Variants of a minibinder against a DUF86 domain-containing protein

The starting design was a three-helix minibinder of 74 residues, modelled against a mostly helical surface of a DUF86 domain-containing protein from the Rhizobium/Agrobacterium group.

Target sequence: MSFDRGRLLDHIEQMEEAAENAIAFVSNSEKIDVIRDIKTQMAVSMALVILGESVAKVLRLNPHIGDDHPEIPWMKIKAMRNLVAHDYFELEFEVVWKTVREDLPQLLAQLRALRHIHAQGE

Starting design: MATREERREAFFAAFAGQFAELLELVDRGEATDEAVDEVIRRLEEAVADPSSAQSDEAFRRFLGRQIDRLRAAR

The predicted pose of the binder on its target:
């Protein structure tokens, strides 16, 4: 329990960083450039994979965090990671672009608040 | 047969699944050093690639951080 608090904060920070990177890669490019630029697609996809893996680790370390913070779409994040990782060639990257552009900024704010709450509880 | 650009695109398109699988294996303590090293080599190739100059700094920094994390996990 107490040994896991530092690891929990590290994983939340990793989620924040992954979300920040995905937003940055999309924000530095026009929509059509993101859809056509395979290096940008790779970077965004890796960031979403990291985000989803970090969610899995956070949920394992603190199984109640999903109930305590229902504003964070834990299962939707994991579903997006699975879609990106397993259906990459069939993935409509316009959907990924829209998710990153429209949903991730709010998630980032929620993650920052979450990390602040857990840092205070130390 | 395939152009340099086409080969690079195929490499990058296949990578997200390999990366996701490796992260799961690392988390379970089941990743071999060889599997980790192969993903690191692919990341290093992507970092070294001079194409797409507009996104390279953020891209290289992000990939470099993932390489460092994978090396530390060995």
């Amino acid at each position: 329990m107490s040994f896991d608090r530092g690891r929990l904060l590290d994983h939340i920070e990793q989620m924040e960083e992954a979300a920040e990177n995905a937003i940055a890669f999309v924000s530095n490019s026009e929509k059509i450039d993101v859809i056509r630029d395979i290096k940008t697609q790779m970077a965004v996809s890796m960031a979403l994979v990291i985000l989803g893996e970090s969610v899995a680790k956070v949920l394992r370390l603190n199984p109640h965090i999903g109930d305590d913070h229902p504003e964070i779409p834990w299962m939707k994040i994991k579903a997006m990671r699975n879609l990106v990782a397993h259906d990459y060639f069939e993935l409509e990257f316009e959907v990924v672009w829209k998710t990153v552009r429209e949903d991730l900024p709010q998630l980032l704010a929620q993650l920052r608040a979450l990390r602040h709450i857990h840092a205070q509880g130390e | 047969m395939a152009t340099r650009e086409e080969r690079r695109e195929a490499f990058f398109a296949a990578f997200a699944g390999q990366f996701a699988e490796l992260l799961e294996l690392v988390d379970r303590g089941e990743a071999t050093d060889e599997a980790v090293d192969e993903v690191i080599r692919r990341l290093e190739e992507a970092v070294a690639d001079p194409s797409s100059a507009q996104s390279d700094e953020a891209f290289r920094r992000f990939l470099g951080r993932q390489i460092d994390r994978l090396r530390a996990a060995r």

Binder helices 1 and 3 covered a hydrophobic strip formed by target Met42, Met46, Val49 and Ile50, with salt bridges around its edges. The binder loop preceding helix 3 lay beside target Asp37 and Lys39. All structures and effects on binding were computed predictions, and none was measured experimentally. Below, residues belong to the binder unless labelled as the target's.

(1) Ala20Ile/Glu24Gln altered helix 1, where Ala20 touched target Val49, and Glu24 paired with target Arg81 while lying near the like charge of target Glu53. The candidate scored far below the start, which remained the working design. No reliable pose emerged. Crowding by isoleucine or loss of the salt bridge could have been responsible.

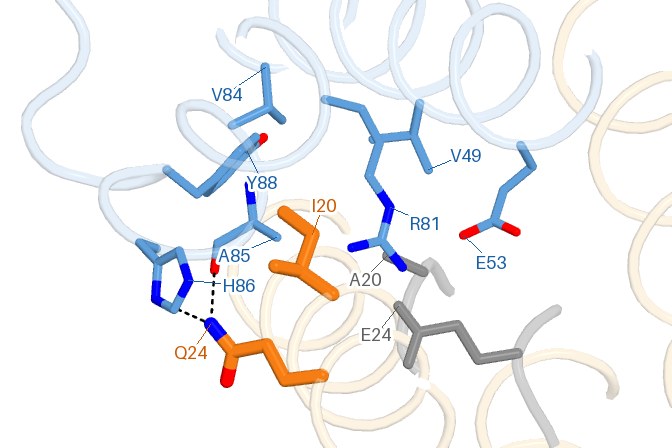
Ala20Ile/Glu24Gln near target Val49, Glu53 and Arg81, with old side chains gray, new ones orange and target residues blue. Dashes in these pictures mark polar contacts in a single prediction; a bond that most other predictions lack is treated as absent in the text.

(2) Ala20Asp/Phe62Leu replaced the alanine facing target Val49 and a helix 3 ring that contacted target Asn21, Phe25, Ala43, Met46 and Ala47. The pair was predicted to be deleterious and was dropped. Its placement was uncertain, but a charge against valine and a smaller side chain in a broad pocket were both plausible costs.

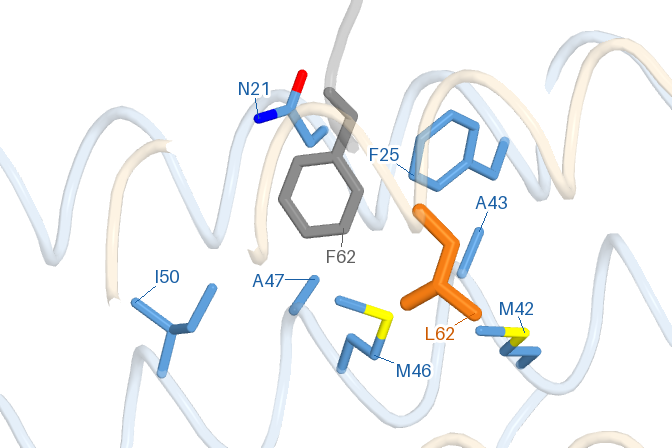
Phe62Leu, overlaid on the earlier pose, among target Phe25, Ala43, Met46 and Ala47.

(3) Leu23Pro changed a helix 1 residue resting on target Ile50 and Glu53. The calculation strongly disfavored it and gave no dependable complex. Proline lacks the amide hydrogen needed within a helix, so it probably distorted the backbone as well as removing the leucine's packing.

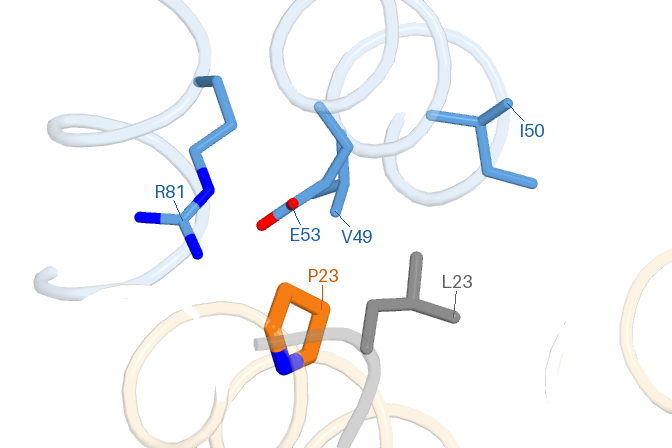
Leu23Pro beside target Val49, Ile50 and Glu53.

(4) Ser55Asn lengthened a loop residue that had no consistent contact with the target. It was predicted to boost binding greatly, and the candidate became the working design. Asn55 lay against target Phe25 and formed hydrogen bonds to that residue's backbone and to target Ser29. Asp49 also gained a salt bridge to target Lys39, while Ser52 lost its bond to target Asp37. The longer amide side chain apparently anchored the loop to a surface that serine could not reach.

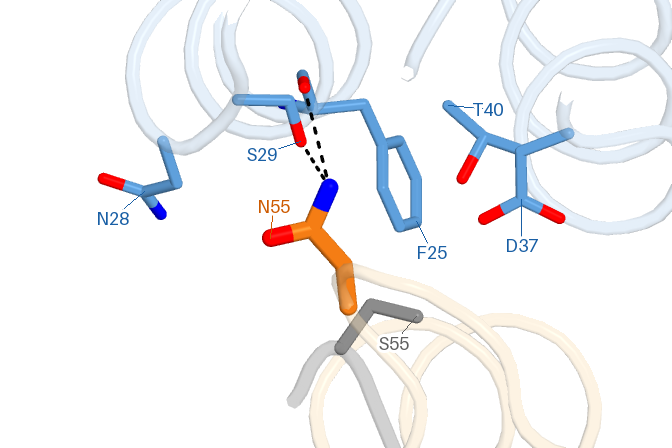
Ser55Asn with target Phe25, Asn28 and Ser29.

(5) Ala53Leu/Ala58Arg enlarged two alanines, one in the loop against target Lys39 and one in helix 3 against target Phe25. The pair was predicted to be neutral and was not kept. Leu53 still touched the lysine, and Arg58 met target Ala24 and Phe25 and hydrogen-bonded to target Asn21. Asn55 lost its bond to target Ser29, so gains and losses may have cancelled.

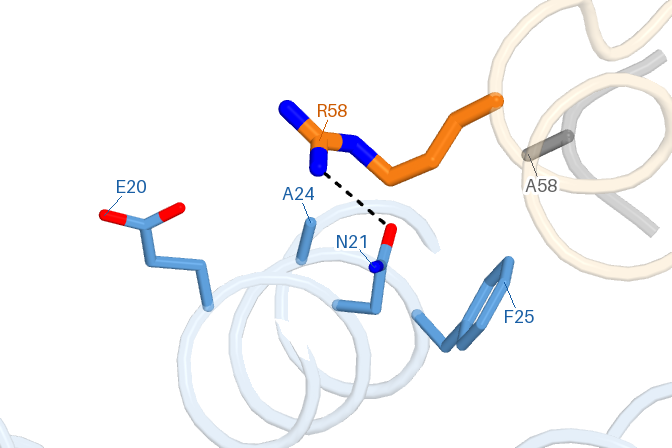
Ala58Arg near target Asn21, Ala24 and Phe25.

(6) Leu63Met exchanged a helix 3 side chain whose only partner was target Met46. This candidate scored above the working design and replaced it. Met63 spanned target Met42, Ala43 and Met46, probably because an unbranched, flexible chain fitted the strip more closely. The loop also adjusted: Gln54 gained contacts with target Asp37 and Thr40, and Asn55 traded its bond to target Ser29 for one to the backbone of target Ala24.

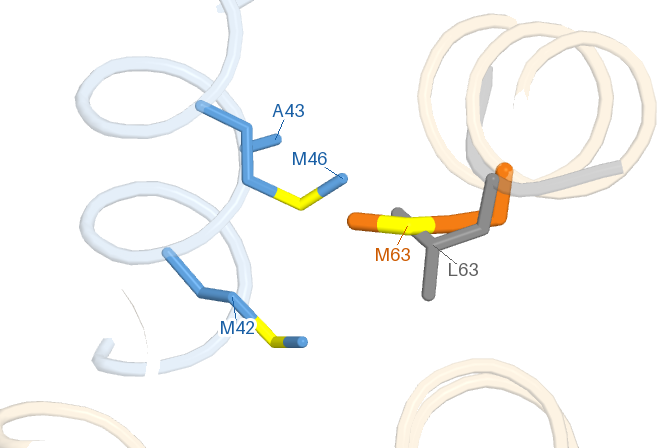
Leu63Met with target Met42, Ala43 and Met46.

(7) Ala46Val/Gln54Gly altered helix 2 and the loop. Ala46 had contacted target Lys39 and Met42, while Gln54 had touched target Asp33 and made hydrogen bonds with target Ser29, Asp37 and Thr40. The candidate was inferior by the score. Val46 preserved the alanine's contacts, whereas Gly54 held none steadily and Asn55 lost its bond to target Ala24. A loosened loop was the likelier cause, although neither change was tested alone.

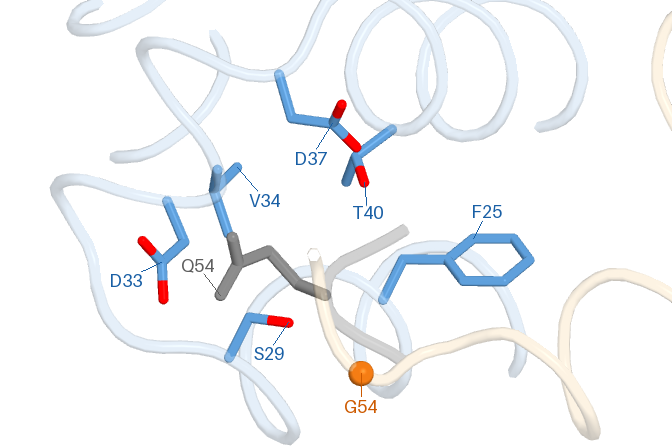
Gln54Gly near target Ser29, Asp33, Asp37 and Thr40.

(8) Phe19Pro/Arg65Lys replaced a helix 1 ring lying across target Met46, Val49 and Ile50, along with the helix 3 partner of target Glu17. The combination was predicted to diminish binding sharply, and the binder could not be placed with confidence. Since lysine preserved the positive charge, suspicion fell mainly on the lost ring and the proline within a helix.

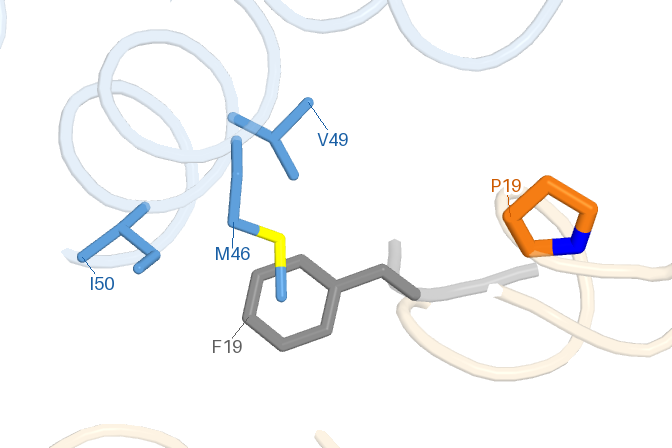
Phe19Pro opposite target Met46, Val49 and Ile50.

(9) Arg65Phe put an aromatic ring in place of the arginine that formed a salt bridge with target Glu17. It was disfavored by the calculation. Phe65 found no lasting partner, and Gln54 lost contacts with target Asp37 and Thr40. This acidic edge of the site seemed to suit a positive charge better than hydrophobic bulk.

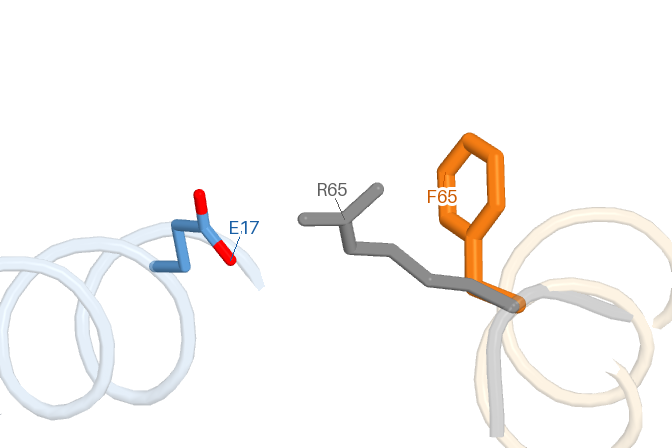
Arg65Phe beside target Glu17.

(10) Asp49Glu added one methylene to a loop residue that leaned on target Lys39 and made a backbone hydrogen bond to it. The candidate scored below the working design. Glu49 kept that bond, but Ser51 and Gln54 lost backbone bonds to target Lys39 and Asp37, respectively. Despite its identical charge, the longer acid probably disturbed the shape of the loop.

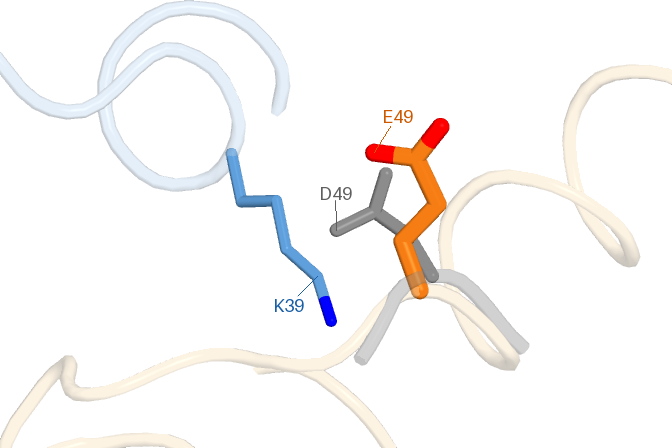
Asp49Glu beside target Lys39.

(11) Phe15Ile/Phe59Trp changed a helix 1 ring on target Met42 and Met46 and a helix 3 ring on target Lys39 and Ala43. Predicted binding was about the same, and the working design stood. Ile15 reached only target Met42, while Trp59 left target Ala43 and hydrogen-bonded to the backbone of target Lys39. The new bond may have offset the reduced packing.

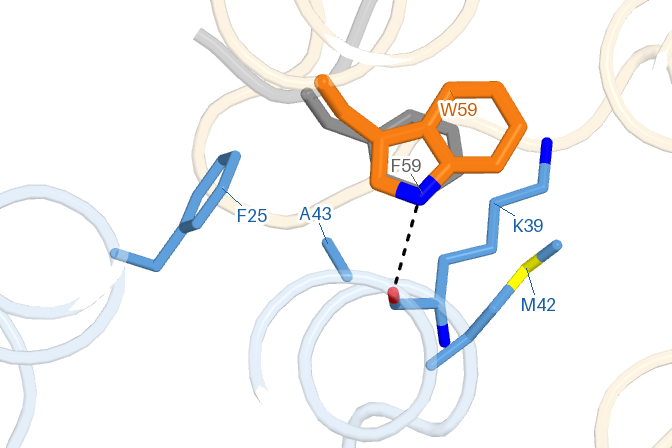
Phe59Trp among target Phe25, Lys39, Met42 and Ala43.

(12) Arg65Glu reversed the charge paired with target Glu17. The change was predicted to be strongly deleterious, and no trustworthy pose was obtained. Repulsion between the two acids would explain why glutamate cost more than the uncharged phenylalanine had.

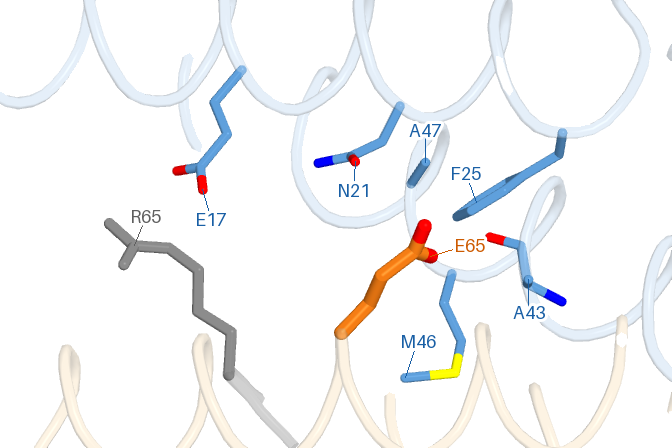
Arg65Glu, overlaid on the earlier pose, near target Glu17 and Asn21.

(13) Phe62Ala removed the ring seated among target Asn21, Phe25, Ala43, Met46, Ala47 and Ile50. By the score, this candidate was far inferior. Ala62 touched only target Phe25, and Met63 lost contact with target Met42. The methyl group presumably left a cavity, consistent with the milder loss in the earlier pair that placed leucine here.

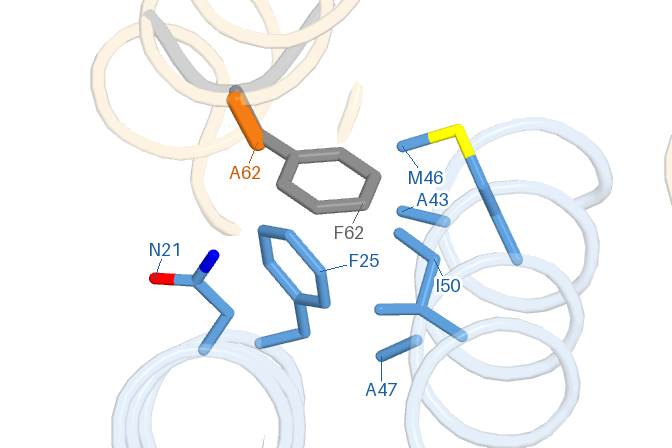
Phe62Ala among target Asn21, Phe25, Met46 and Ile50.

(14) Leu43Pro substituted a helix 2 residue that touched target Met46. The calculation disfavored the change. Pro43 contacted both target Met42 and Met46, so the contacts did not explain the loss; strain in helix 2 was a possible cause.

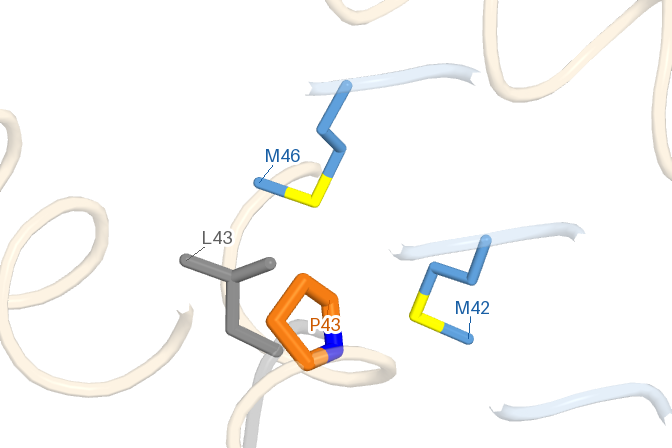
Leu43Pro with target Met42 and Met46.

(15) Phe15Leu/Ser52Pro replaced the ring on target Met42 and Met46 and a loop serine that only grazed target Asp37. The pair was predicted to be beneficial and was carried into the working design. Leu15 touched only target Met42, and Pro52 remained peripheral. Elsewhere, Ala16, Ala53 and Phe59 gained contacts with target Ser45, Lys39 and Met42, respectively, while some others lapsed. Proline may have stiffened the loop, or leucine may have let helix 1 settle differently; their contributions were not separated.

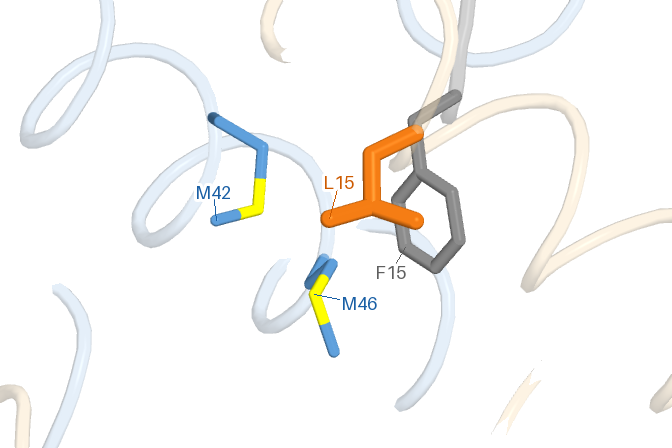
Phe15Leu with target Met42 and Met46.

(16) Phe19Val shortened the side chain covering target Met46, Val49 and Ile50. It scored far below the new working design and yielded no reliable binding geometry. Valine was probably too small to cover this patch, and it is also a poor helix former. Both explanations would fit the earlier candidate with proline here.

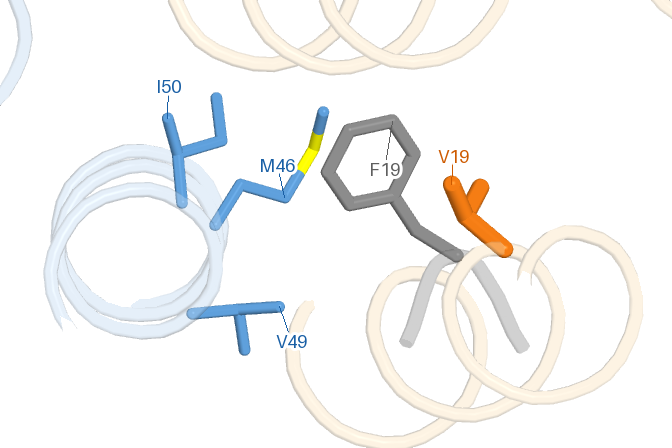
Phe19Val, overlaid on the earlier pose, opposite target Met46, Val49 and Ile50.

(17) Arg8Glu/Asp49Glu changed a helix 1 arginine at the fringe of target Ile38 and Lys39, and the aspartate that held this lysine through a salt bridge and a backbone bond. The pair was predicted to diminish binding greatly. Glu8 hardly engaged the target, Glu49 lacked the salt bridge, and Ser51 again lost its backbone bond. The loop was probably disturbed as before, but the larger penalty could have reflected either Arg8Glu or the altered working design.

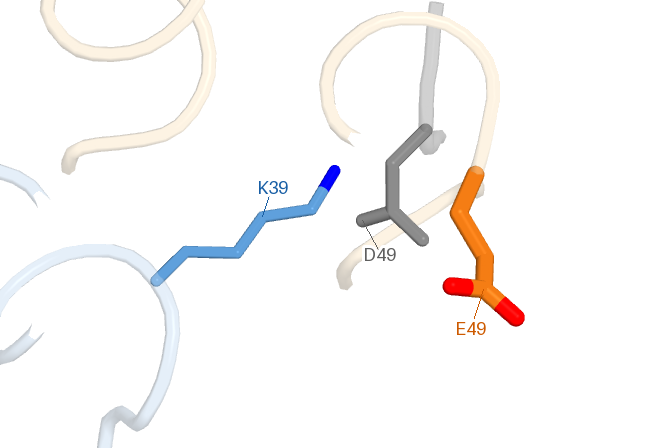
Asp49Glu next to target Lys39.

(18) Gln54His altered the loop residue lying against target Ser29, Asp33, Asp37 and Thr40. It scored about level with the working design and was not adopted. His54 retained the backbone bonds to target Asp37 and Thr40, touched target Val26 and Ser29, and bonded to the backbone of target Ser27. The position appeared to accept another polar side chain when its backbone bonds survived.

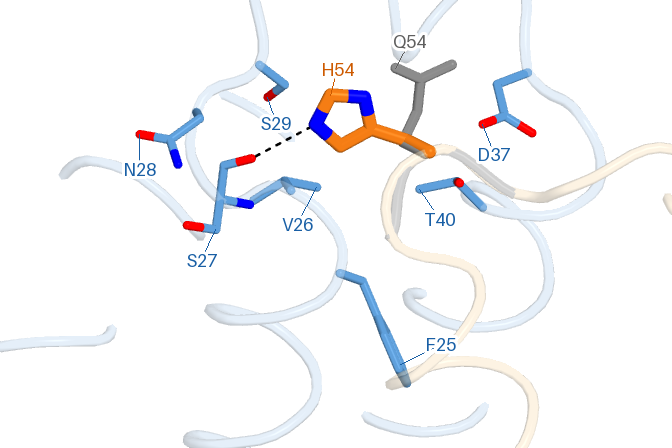
Gln54His near target Val26, Ser27, Ser29, Asp37 and Thr40.

(19) Ala53Thr placed a small polar side chain at the loop position touching target Lys39. The change was predicted to be neutral and was left out. Thr53 kept that contact, as leucine had, suggesting that side-chain identity mattered little here.

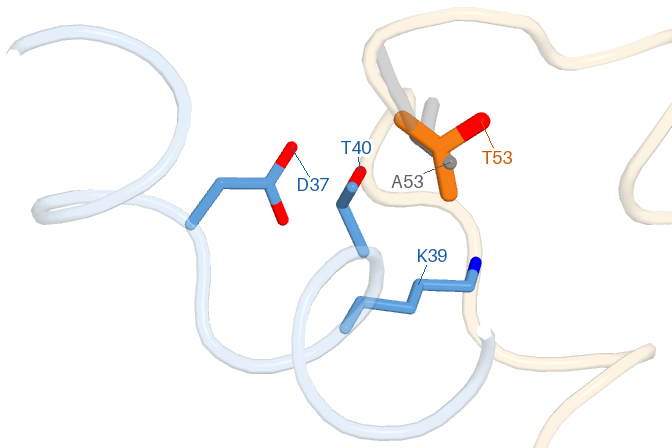
Ala53Thr near target Asp37, Lys39 and Thr40.

The best design overall was candidate 15, which carried Phe15Leu/Ser52Pro/Ser55Asn/Leu63Met. It scored far above the start, and its interface was predicted with confidence.

Final design: MATREERREAFFAALAGQFAELLELVDRGEATDEAVDEVIRRLEEAVADPSPAQNDEAFRRFMGRQIDRLRAAR

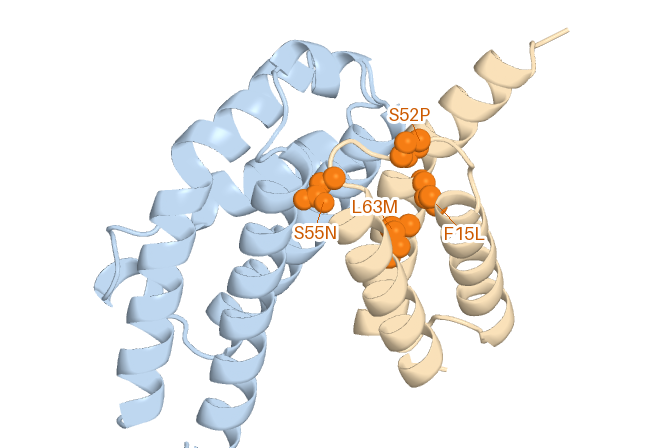
The final complex, with the target pale blue, the binder pale orange and side chains that differ from the start as orange spheres.

Taken together, the predictions favored large hydrophobic side chains over the target strip from Met42 to Ile50. Binder Phe19 and Phe62 supplied aromatic cover, with the latter also reaching target Phe25, and flexible Met63 lay on target Met42 and Met46. In the binder loop, they favored Asn55 beside target Ala24 and Phe25, the short acid Asp49 at target Lys39, and glutamine or histidine at position 54. Arg65 was preferred opposite target Glu17. Leu15 and Pro52 were supported only as a pair, while position 53 was tolerant.

The predictions argued against small side chains at binder positions 19 and 62, proline within the helices, a longer acid at 49, and removal or reversal of the charge at 65. Glycine at 54, isoleucine or aspartate at 20, and glutamine at 24 were also suspect, although each was disfavored only in combination with another change.